# An antibody Fv against a bacterial 3-hydroxyacyl-CoA dehydrogenase family protein

The starting design was an antibody Fv, with heavy (HC) and light (LC) chains, that rested mainly on a hydrophobic patch of a bacterial 3-hydroxyacyl-CoA dehydrogenase family protein. None of these binders was made or assayed, and every structure and outcome here was computed.

Target sequence: IPVRKEKAGYVLDSLLVPLLNAAADLAAGGYAEPEDVDKVWRIATGAPMGPFQIYDIIRLNTPYNILSHGDEHAQSLAAWLKENYIDKGRLGIASGEGFYSYKPSAD

Starting design: VH: EVQLQQSGTVLARPGASVKMSCEASGYTFTGHSIHWLKKRPGQGLEWIGTIDPYDGDTSYNQRFKGKAKLTAVTSTSTAYMELSSLTNEDSAVYYCTRGTLIVDWFEFIDYWGQGTTLTVSS VL: DIQMTQTTSSLSASLGDRVTISCRASQDIEHQLTWYQQKPDGTVKLLIYYSVIRASGVPSRFSGSGSGTDYSLTISNLEQEDVANYFCQQDYDLPWTFGGGTKLEIK

Predicted structure:
């Protein structure tokens, strides 16, 4: 079977989507900030990156598109991503900013 | 603390074979790939290939197929590279490195061994 | 194979300076660019991966930038410990390929 053209979409469909959705639920529900979720994940698992760092690599548009075609809860998460990040141009590393900033420090 | 400890300096004659080692510690050996690199004086680094210690799966730079053979022994957390039919072009410093996979299409090297120097002379 | 070029082979600067080291790929590598530091004793350390992400323990005066084919490593507020060879690597496509390095000296 041919691999989908969009690399990040394939990984999200197969391996990471549940993790990223759970992380977004915590942040959208106000239970934790993205930076704190990522910190806890790295400390607890030893992983090099947390879920929101991964969002920034794969671009927020990818999980948004998947979620916007899901059930009512998925669509509420899509709206949260859109309103708080995507509509503000915070799409991830490629846009210079996502859940984190990737712009060089000004001197 | 992640460490990759490589075997010592090797002196070899043309036509021989050498097997060098890379002993990993401080992490779960089967959870990360091992990549091997070649550095000749005055030249840039070359990627030789990679091994997944979990199942022994390998991938080689076409330039090193038939020259290099990568293996791993999980019980001792050690990766090996064998170089065959040595020539003076094989004289170099060889590094083992640890790869970390983030998603299917993105992997990067995060830790380096100290290098093994191979000198091939007649 | 993707060719990686660092046109500056050596660079001399003063303590406290800001320096920028360039790396160019022969094709678009979509931010999959890694920077390494090799100290005079031969040890090699990861500095930056995915063009902009600092590795754990790397001081904030190191930053990466760029996109497409052109990438840079910037070192602010130079310190004596920054004397090293800096080289880039693309991890976009196999075989992975490396820049020739830029040696930084403090005068």
């Amino acid at each position: 079977i041919p691999v989908r053209k969009e690399k990040a979409g394939y990984v999200l469909d197969s391996l990471l989507v549940p993790l990223l959705n759970a992380a977004a639920d915590l942040a959208a529900g106000g239970y934790a900030e993205p930076e704190d979720v990522d910190k806890v994940w790295r400390i607890a698992t030893g992983a090099p990156m947390g879920p929101f760092q991964i969002y920034d690599i794969i671009r927020l548009n990818t999980p948004y598109n998947i979620l916007s075609h899901g059930d009512e809860h998925a669509q509420s998460l899509a709206a949260w991503l859109k309103e708080n990040y995507i509509d503000k141009g915070r799409l991830g590393i490629a846009s210079g900013e996502g859940f984190y900033s990737y712009k060089p420090s000004a001197d | 603390e992640v460490q990759l400890q490589q075997s010592g300096t090797v002196l070899a004659r043309p036509g021989a074979s050498v097997k060098m080692s890379c002993e990993a510690s401080g992490y779960t050996f089967t959870g990360h790939s091992i990549h091997w690199l070649k550095k000749r004086p005055g030249q840039g680094l070359e990627w030789i290939g990679t091994i997944d210690p979990y199942d022994g799966d390998t991938s080689y730079n076409q330039r090193f197929k038939g020259k290099a053979k990568l293996t791993a022994v999980t019980s001792t957390s050690t990766a090996y590279m064998e170089l065959s039919s040595l020539t003076n072009e094989d004289s170099a410093v060889y590094y083992c490195t640890r790869g970390t996979l983030i998603v299917d299409w993105f992997e990067f090297i995060d830790y380096w061994g100290q290098g093994t120097t191979l000198t091939v002379s007649s | 194979d993707i060719q990686m070029t660092q046109t500056t082979s050596s660079l001399s600067a003063s303590l406290g300076d800001r320096v920028t080291i360039s790396c160019r790929a022969s094709q678009d590598i979509e931010h999959q660019l890694t920077w390494y530091q090799q100290k005079p004793d031969g040890t090699v350390k990861l500095l930056i991966y995915y063009s902009v992400i600092r590795a754990s323990g790397v001081p904030s005066r190191f930053s990466g930038s760029g996109s497409g084919t052109d990438y840079s490593l910037t070192i602010s507020n130079l310190e004596q410990e920054d004397v090293a060879n800096y080289f880039c690597q693309q991890d976009y496509d196999l075989p992975w390929t490396f820049g020739g390095g830029t040696k930084l000296e403090i005068k």

Numbering runs sequentially along each chain. Binder residues carry HC or LC, and all others belong to the target.

In CDR-H3, HC Thr100 lay against Pro48, HC Ile102 against Met49, HC Trp105 against Ile57 and Ile58, and HC Phe106 against Ile57. From CDR-L2, LC Tyr50 and LC Ile53 covered Ile57 and Ile93, while LC Val52 met Ile93 and Tyr102. LC His31 touched Ala94, LC Tyr49 touched Met49, and LC Arg18 formed a salt bridge with Asp107. This design was the initial baseline, the best so far, on which each variant was built and against which it was judged.

## CDR-H3 and the hydrophobic patch

We began with phenylalanine in place of HC Val103, which only grazed Leu16, Ile54 and Ile58. Per the model, this probably impaired recognition severely. No reliable pose emerged. What looked like spare room beside the valine may have been too small for a ring.

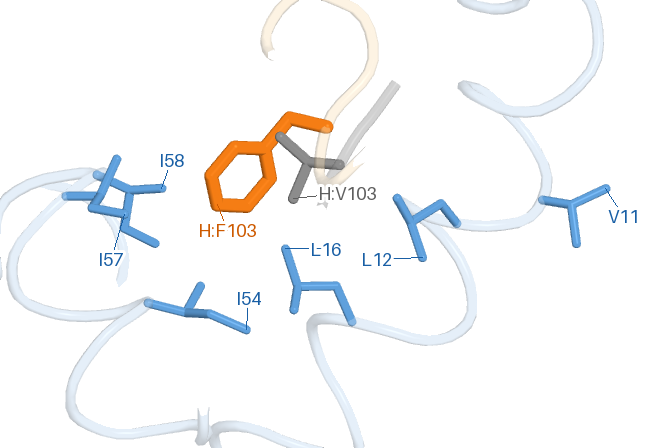
Phenylalanine in place of HC Val103 near Leu16, Ile54 and Ile58, with the old side chain gray, the new one orange and the target's residues blue. These views use one predicted model apiece and draw its polar contacts as dashes; the text follows the consensus of the predictions, so the two can differ.

Next came tyrosine in place of HC Phe106, which leaned on Ile57. Computationally, this variant bound less favorably than the baseline, and its position was uncertain. Tyrosine adds only a hydroxyl, which may have been costly to bury in nonpolar surroundings.

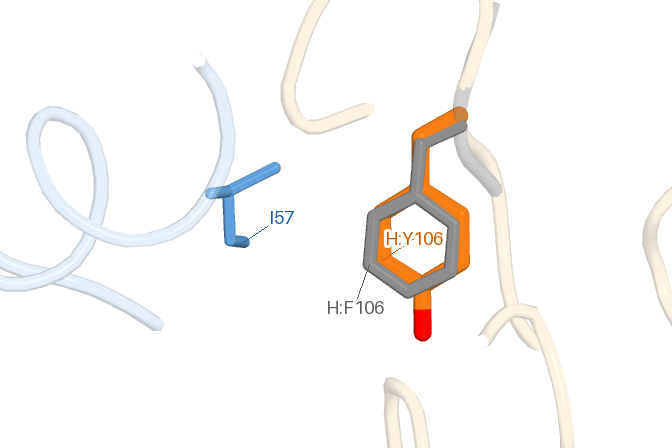
Tyrosine in place of HC Phe106, beside Ile57.

## Where the heavy and light loops meet the target

One variant put arginine in place of both HC Thr100, on Pro48, and LC Tyr50, on Ile57 and Ile93. Its predicted affinity was far lower, and it could not be placed with confidence. Both sites faced nonpolar side chains that offer a charge no partner, so either replacement could have been responsible.

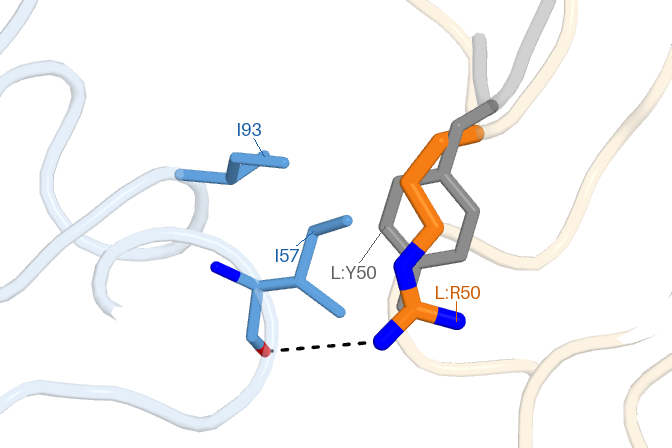
Arginine in place of LC Tyr50, beside Ile57 and Ile93.

Another combined leucine in place of HC Phe106, the Ile57 contact, with glutamine in place of LC Tyr92, a CDR-L3 residue without a lasting contact. The model suggested badly impaired recognition and gave no dependable pose. Leucine may have lacked the ring's broad surface, although this pair alone could not show that.

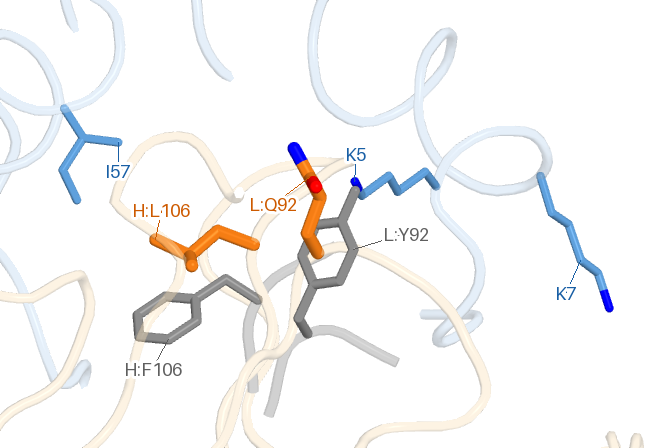
Leucine in place of HC Phe106 and glutamine in place of LC Tyr92, with Lys5, Lys7 and Ile57.

We then saw leucine in place of both HC Ile102, on Met49, and LC Ile53, on Ile57 and Ile93. In the calculation, this binder compared very unfavorably with the baseline, and its placement was unresolved. Leucine is as hydrophobic as isoleucine but branches farther out, so shape probably mattered at one site or both.

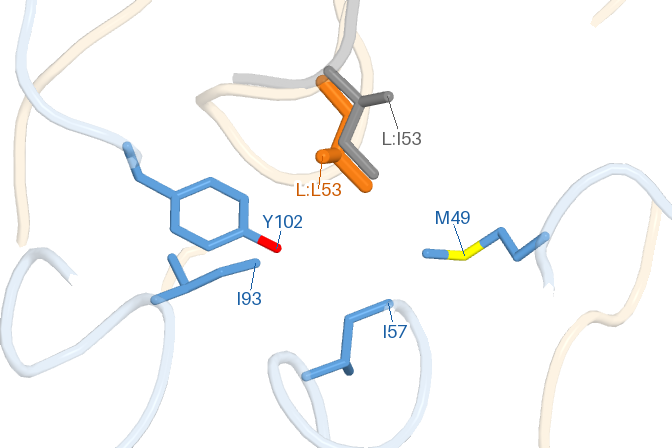
Leucine in place of LC Ile53, among Met49, Ile57, Ile93 and Tyr102.

Arginine in place of LC Tyr50, over Ile57 and Ile93, returned alongside glutamate in place of the noncontacting LC Tyr92. Predicted affinity was much lower, with no trustworthy pose. Both variants with this arginine had fared poorly, suggesting that the isoleucines disfavored a charge, though it was never tried alone.

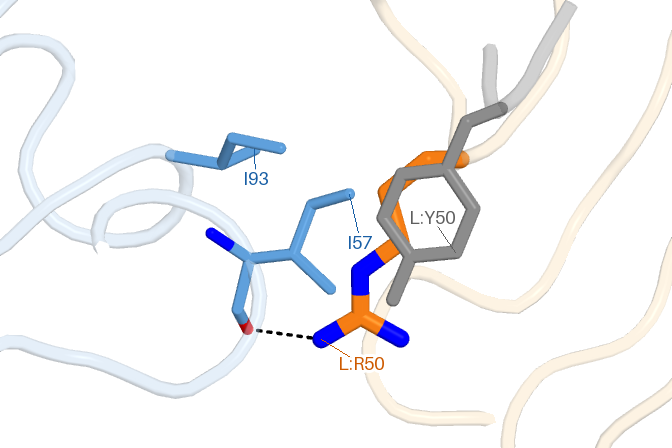
Arginine in place of LC Tyr50, with Ile57 and Ile93.

## HC position 104 and the light-chain loops

The next variant had serine in place of HC Asp104, which made no persistent contact, and asparagine in place of LC Val52, which sat on Ile93 and Tyr102. According to the model, recognition probably suffered greatly, and the pose was undetermined. A polar amide could have spoiled the valine's nonpolar contact, but the effects were not separable.

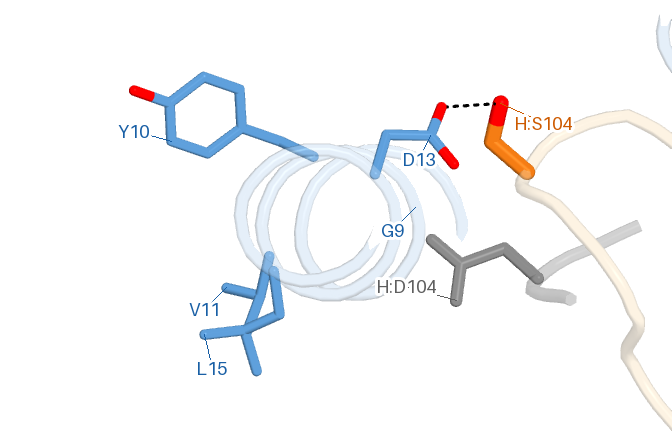
Serine in place of HC Asp104, near Gly9, Tyr10 and Asp13.

Phenylalanine in place of HC Asp104 came with proline in place of LC Tyr92; neither original residue held the target steadily. Computed binding was far less favorable, without a convincing pose. Lost contacts could not explain this, though the ring might have crowded the target or the proline distorted CDR-L3.

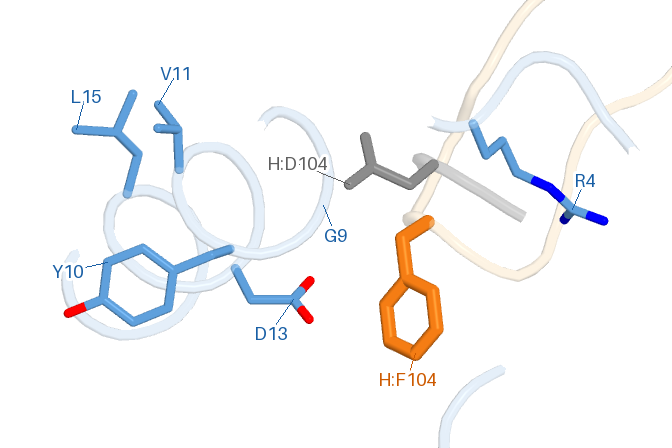
Phenylalanine in place of HC Asp104, near Arg4, Gly9, Tyr10 and Asp13.

Then came isoleucine in place of both HC Thr100, on Pro48, and LC Val52, on Ile93 and Tyr102. Expected affinity fell steeply, and no pose was credible. Both replacements added a little nonpolar bulk, perhaps more than one of the sites could hold.

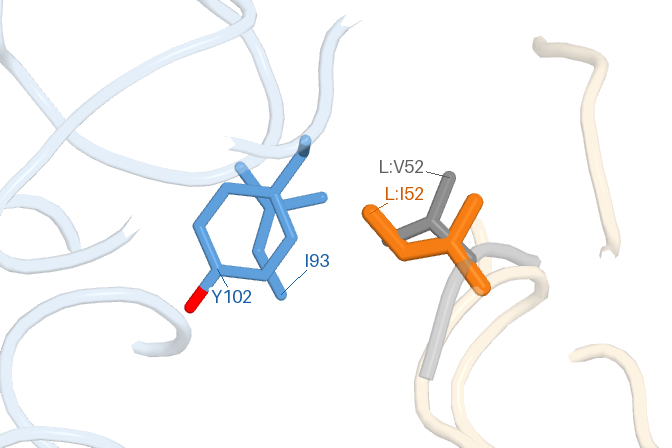
Isoleucine in place of LC Val52, beside Ile93 and Tyr102.

Methionine in place of the unengaged HC Asp104 was paired with glutamine in place of LC Val52, the contact for Ile93 and Tyr102. The model pointed to much poorer recognition and settled on no arrangement. Every departure from this valine had fared badly, hinting at a snug site, but each had a second replacement beside it.

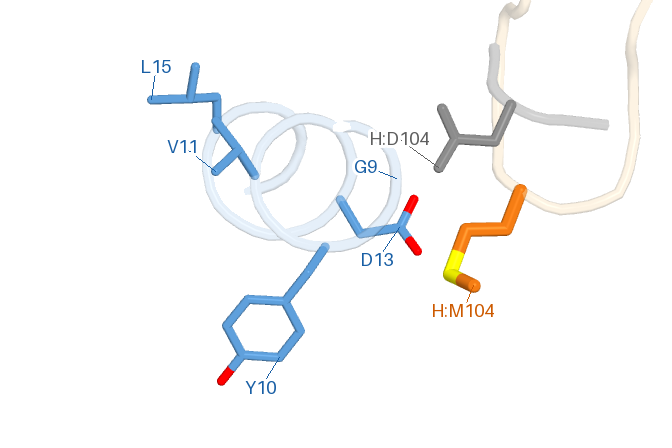
Methionine in place of HC Asp104, near Gly9, Tyr10 and Asp13.

Glutamine in place of LC Tyr92, which had no regular partner, was also tried alone. Computationally, it bound comparably to the baseline, which was kept. The glutamine found no steady partner either. This implicated leucine at HC position 106 in the earlier pair containing this glutamine.

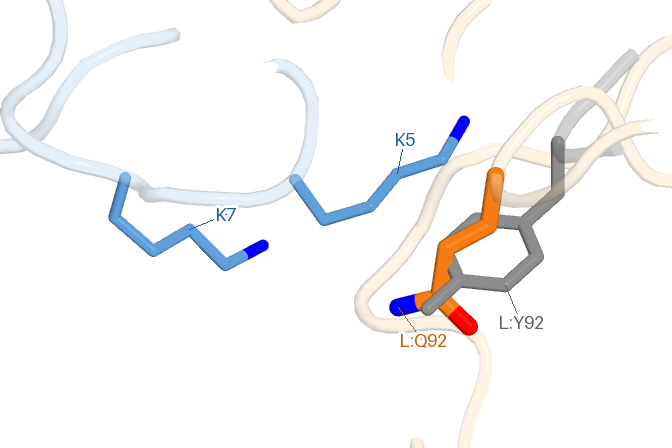
Glutamine in place of LC Tyr92, near Lys5 and Lys7.

## CDR-H2 and the target's N-terminal stretch

We turned to aspartate in place of HC Thr50, in CDR-H2, together with serine in place of HC Asp104. Neither original residue had a stable contact. Predicted affinity was higher, and this variant became the baseline.

The pose shifted. HC Asp50 formed a salt bridge with Lys5. HC Ser104 nestled against Gly9, made a backbone-to-backbone hydrogen bond with Arg4, and hydrogen-bonded to Asp13 through backbone and side chain. HC Leu101 gained Ala8 and Leu12, and LC His31 gained Ile93. Plausibly, one acid had arrived beside a lysine while another had left the vicinity of Asp13, though neither replacement could claim the credit alone. Since serine was acceptable here, its earlier partner, asparagine at LC position 52, looked more suspect.

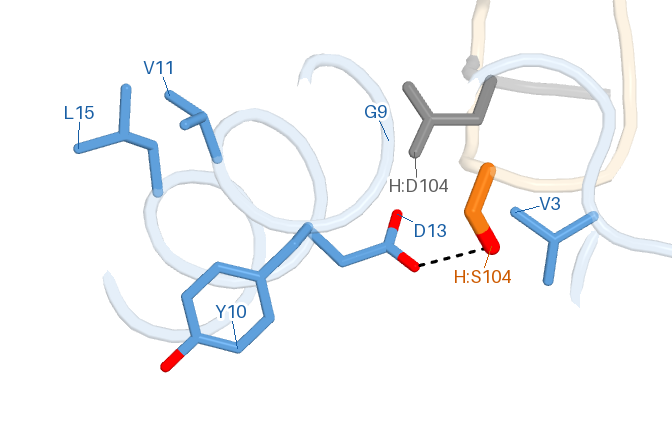
Serine in place of HC Asp104, with Val3, Gly9, Tyr10 and Asp13.

On that baseline came glutamate in place of HC Asp52, another CDR-H2 residue without a consistent contact. Per the model, it probably enhanced recognition, and it was carried forward. HC Glu52 lay along Lys5 and formed a salt bridge with it. HC Leu101 picked up Arg4, while LC Ile53 lost a contact with Met49. The charge was unchanged, so the extra methylene likely supplied the reach.

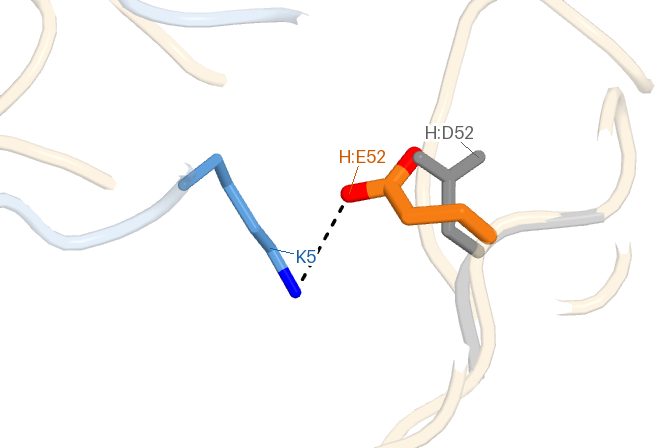
Glutamate in place of HC Asp52, beside Lys5.

## Around the edges of the interface

Phenylalanine in place of HC Tyr54, which brushed Lys7, was combined with valine in place of LC Tyr49, a framework residue by then only skimming Pro48 and Met49. Computed binding compared favorably with the baseline, and both replacements were kept.

HC Phe54 had no steady contact, but LC Val49 packed against Met49. HC Thr100 and HC Phe108 settled onto Pro48, and LC Ile53 recovered Met49. The smaller valine may have let its neighbors close in, although its effect was not isolated.

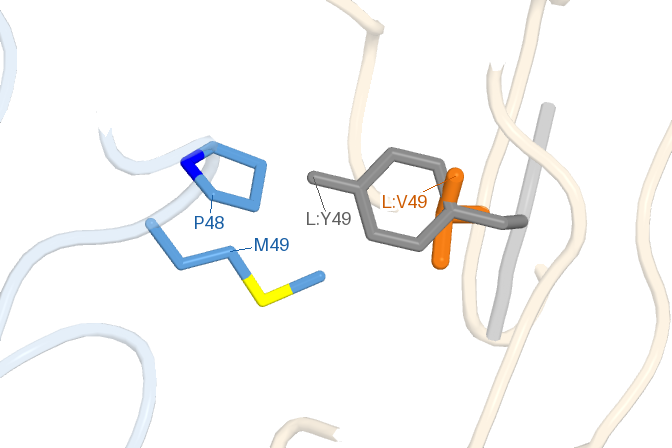
Valine in place of LC Tyr49, beside Pro48 and Met49.

In CDR-L3 came tryptophan in place of LC Leu94, which now rested on Arg4. Predicted affinity was similar, so the leucine stayed. The tryptophan also lay on Arg4, and HC Ser33 gained a hydrogen bond to Lys5, but these contacts brought no evident advantage.

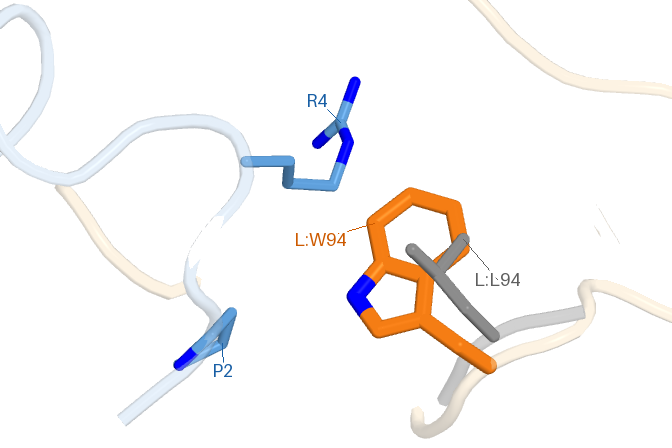
Tryptophan in place of LC Leu94, with Pro2 and Arg4.

Methionine in place of HC Ser104 was paired with glycine in place of LC Tyr50. The serine touched Val3 and Gly9 and hydrogen-bonded to Arg4 and Asp13, while the tyrosine covered Ile57 and Ile93. The model indicated probably impaired recognition, and the baseline stood.

HC Met104 met Gly9 and Tyr10 and kept the backbone hydrogen bond with Asp13, but lost the serine's other bonds. LC Gly50 scarcely reached Ile93. Contacts also disappeared from HC Phe108 to Pro48, LC His31 to Ile93 and LC Val49 to Met49. Losing either the hydroxyl or the ring could have loosened the fit.

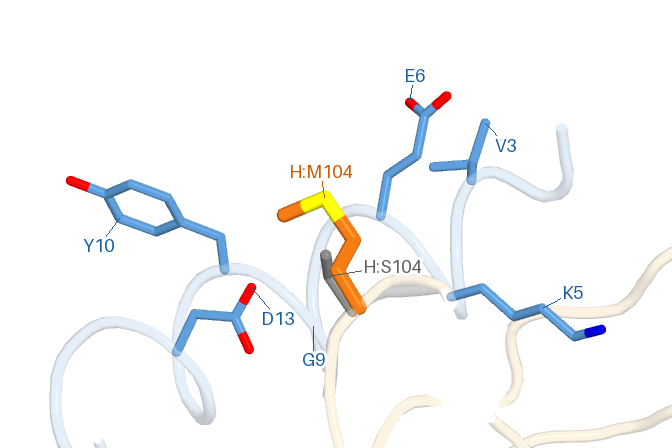
Methionine in place of HC Ser104, with Val3, Gly9, Tyr10 and Asp13.

## The interface as a whole

The best design carried HC Asp50, HC Glu52, HC Phe54, HC Ser104 and LC Val49. It was predicted to bind far better than the start, with a confidently modelled interface.

Final design: VH: EVQLQQSGTVLARPGASVKMSCEASGYTFTGHSIHWLKKRPGQGLEWIGDIEPFDGDTSYNQRFKGKAKLTAVTSTSTAYMELSSLTNEDSAVYYCTRGTLIVSWFEFIDYWGQGTTLTVSS VL: DIQMTQTTSSLSASLGDRVTISCRASQDIEHQLTWYQQKPDGTVKLLIVYSVIRASGVPSRFSGSGSGTDYSLTISNLEQEDVANYFCQQDYDLPWTFGGGTKLEIK

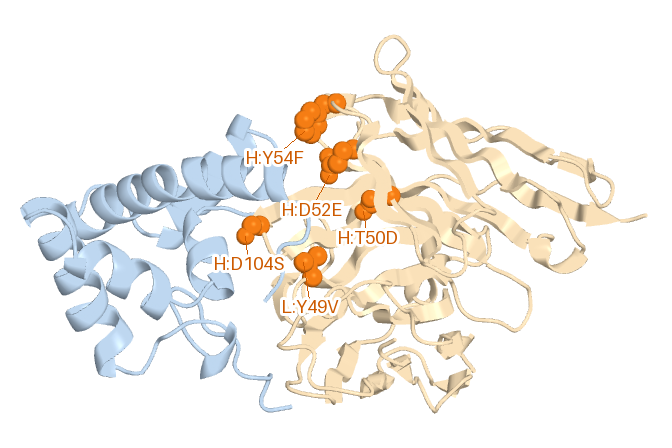
The final complex, with the target pale blue, the binder pale orange and side chains that differ from the start as orange spheres.

For the target's basic N-terminal stretch, the predictions favored acids long enough to reach it. HC Asp50, HC Glu52 and HC Glu107 all paired with Lys5, and HC Asp50 also paired with Arg4, against which LC Leu94 and LC Trp96 packed. Beside Gly9 and Asp13, they favored a small hydrogen-bonding residue, HC Ser104.

Across the hydrophobic patch, they favored closely fitted nonpolar and aromatic side chains. HC Leu101, HC Ile102 and HC Val103 lay against the helical residues Leu12, Ile54 and Leu16, respectively. HC Trp105 and HC Phe106 covered Ile57; LC Tyr50, LC Val52 and LC Ile53 surrounded Ile93; and HC Thr100, HC Phe108 and LC Val49 lined the Pro48–Met49 loop.

The predictions argued most directly against a ring at HC position 103 and against tyrosine or leucine at HC position 106. Less certainly, since the evidence came from pairs, they discouraged bulk at HC position 104, new charges or amides on the hydrophobic patch, and even modest reshaping of its branched side chains.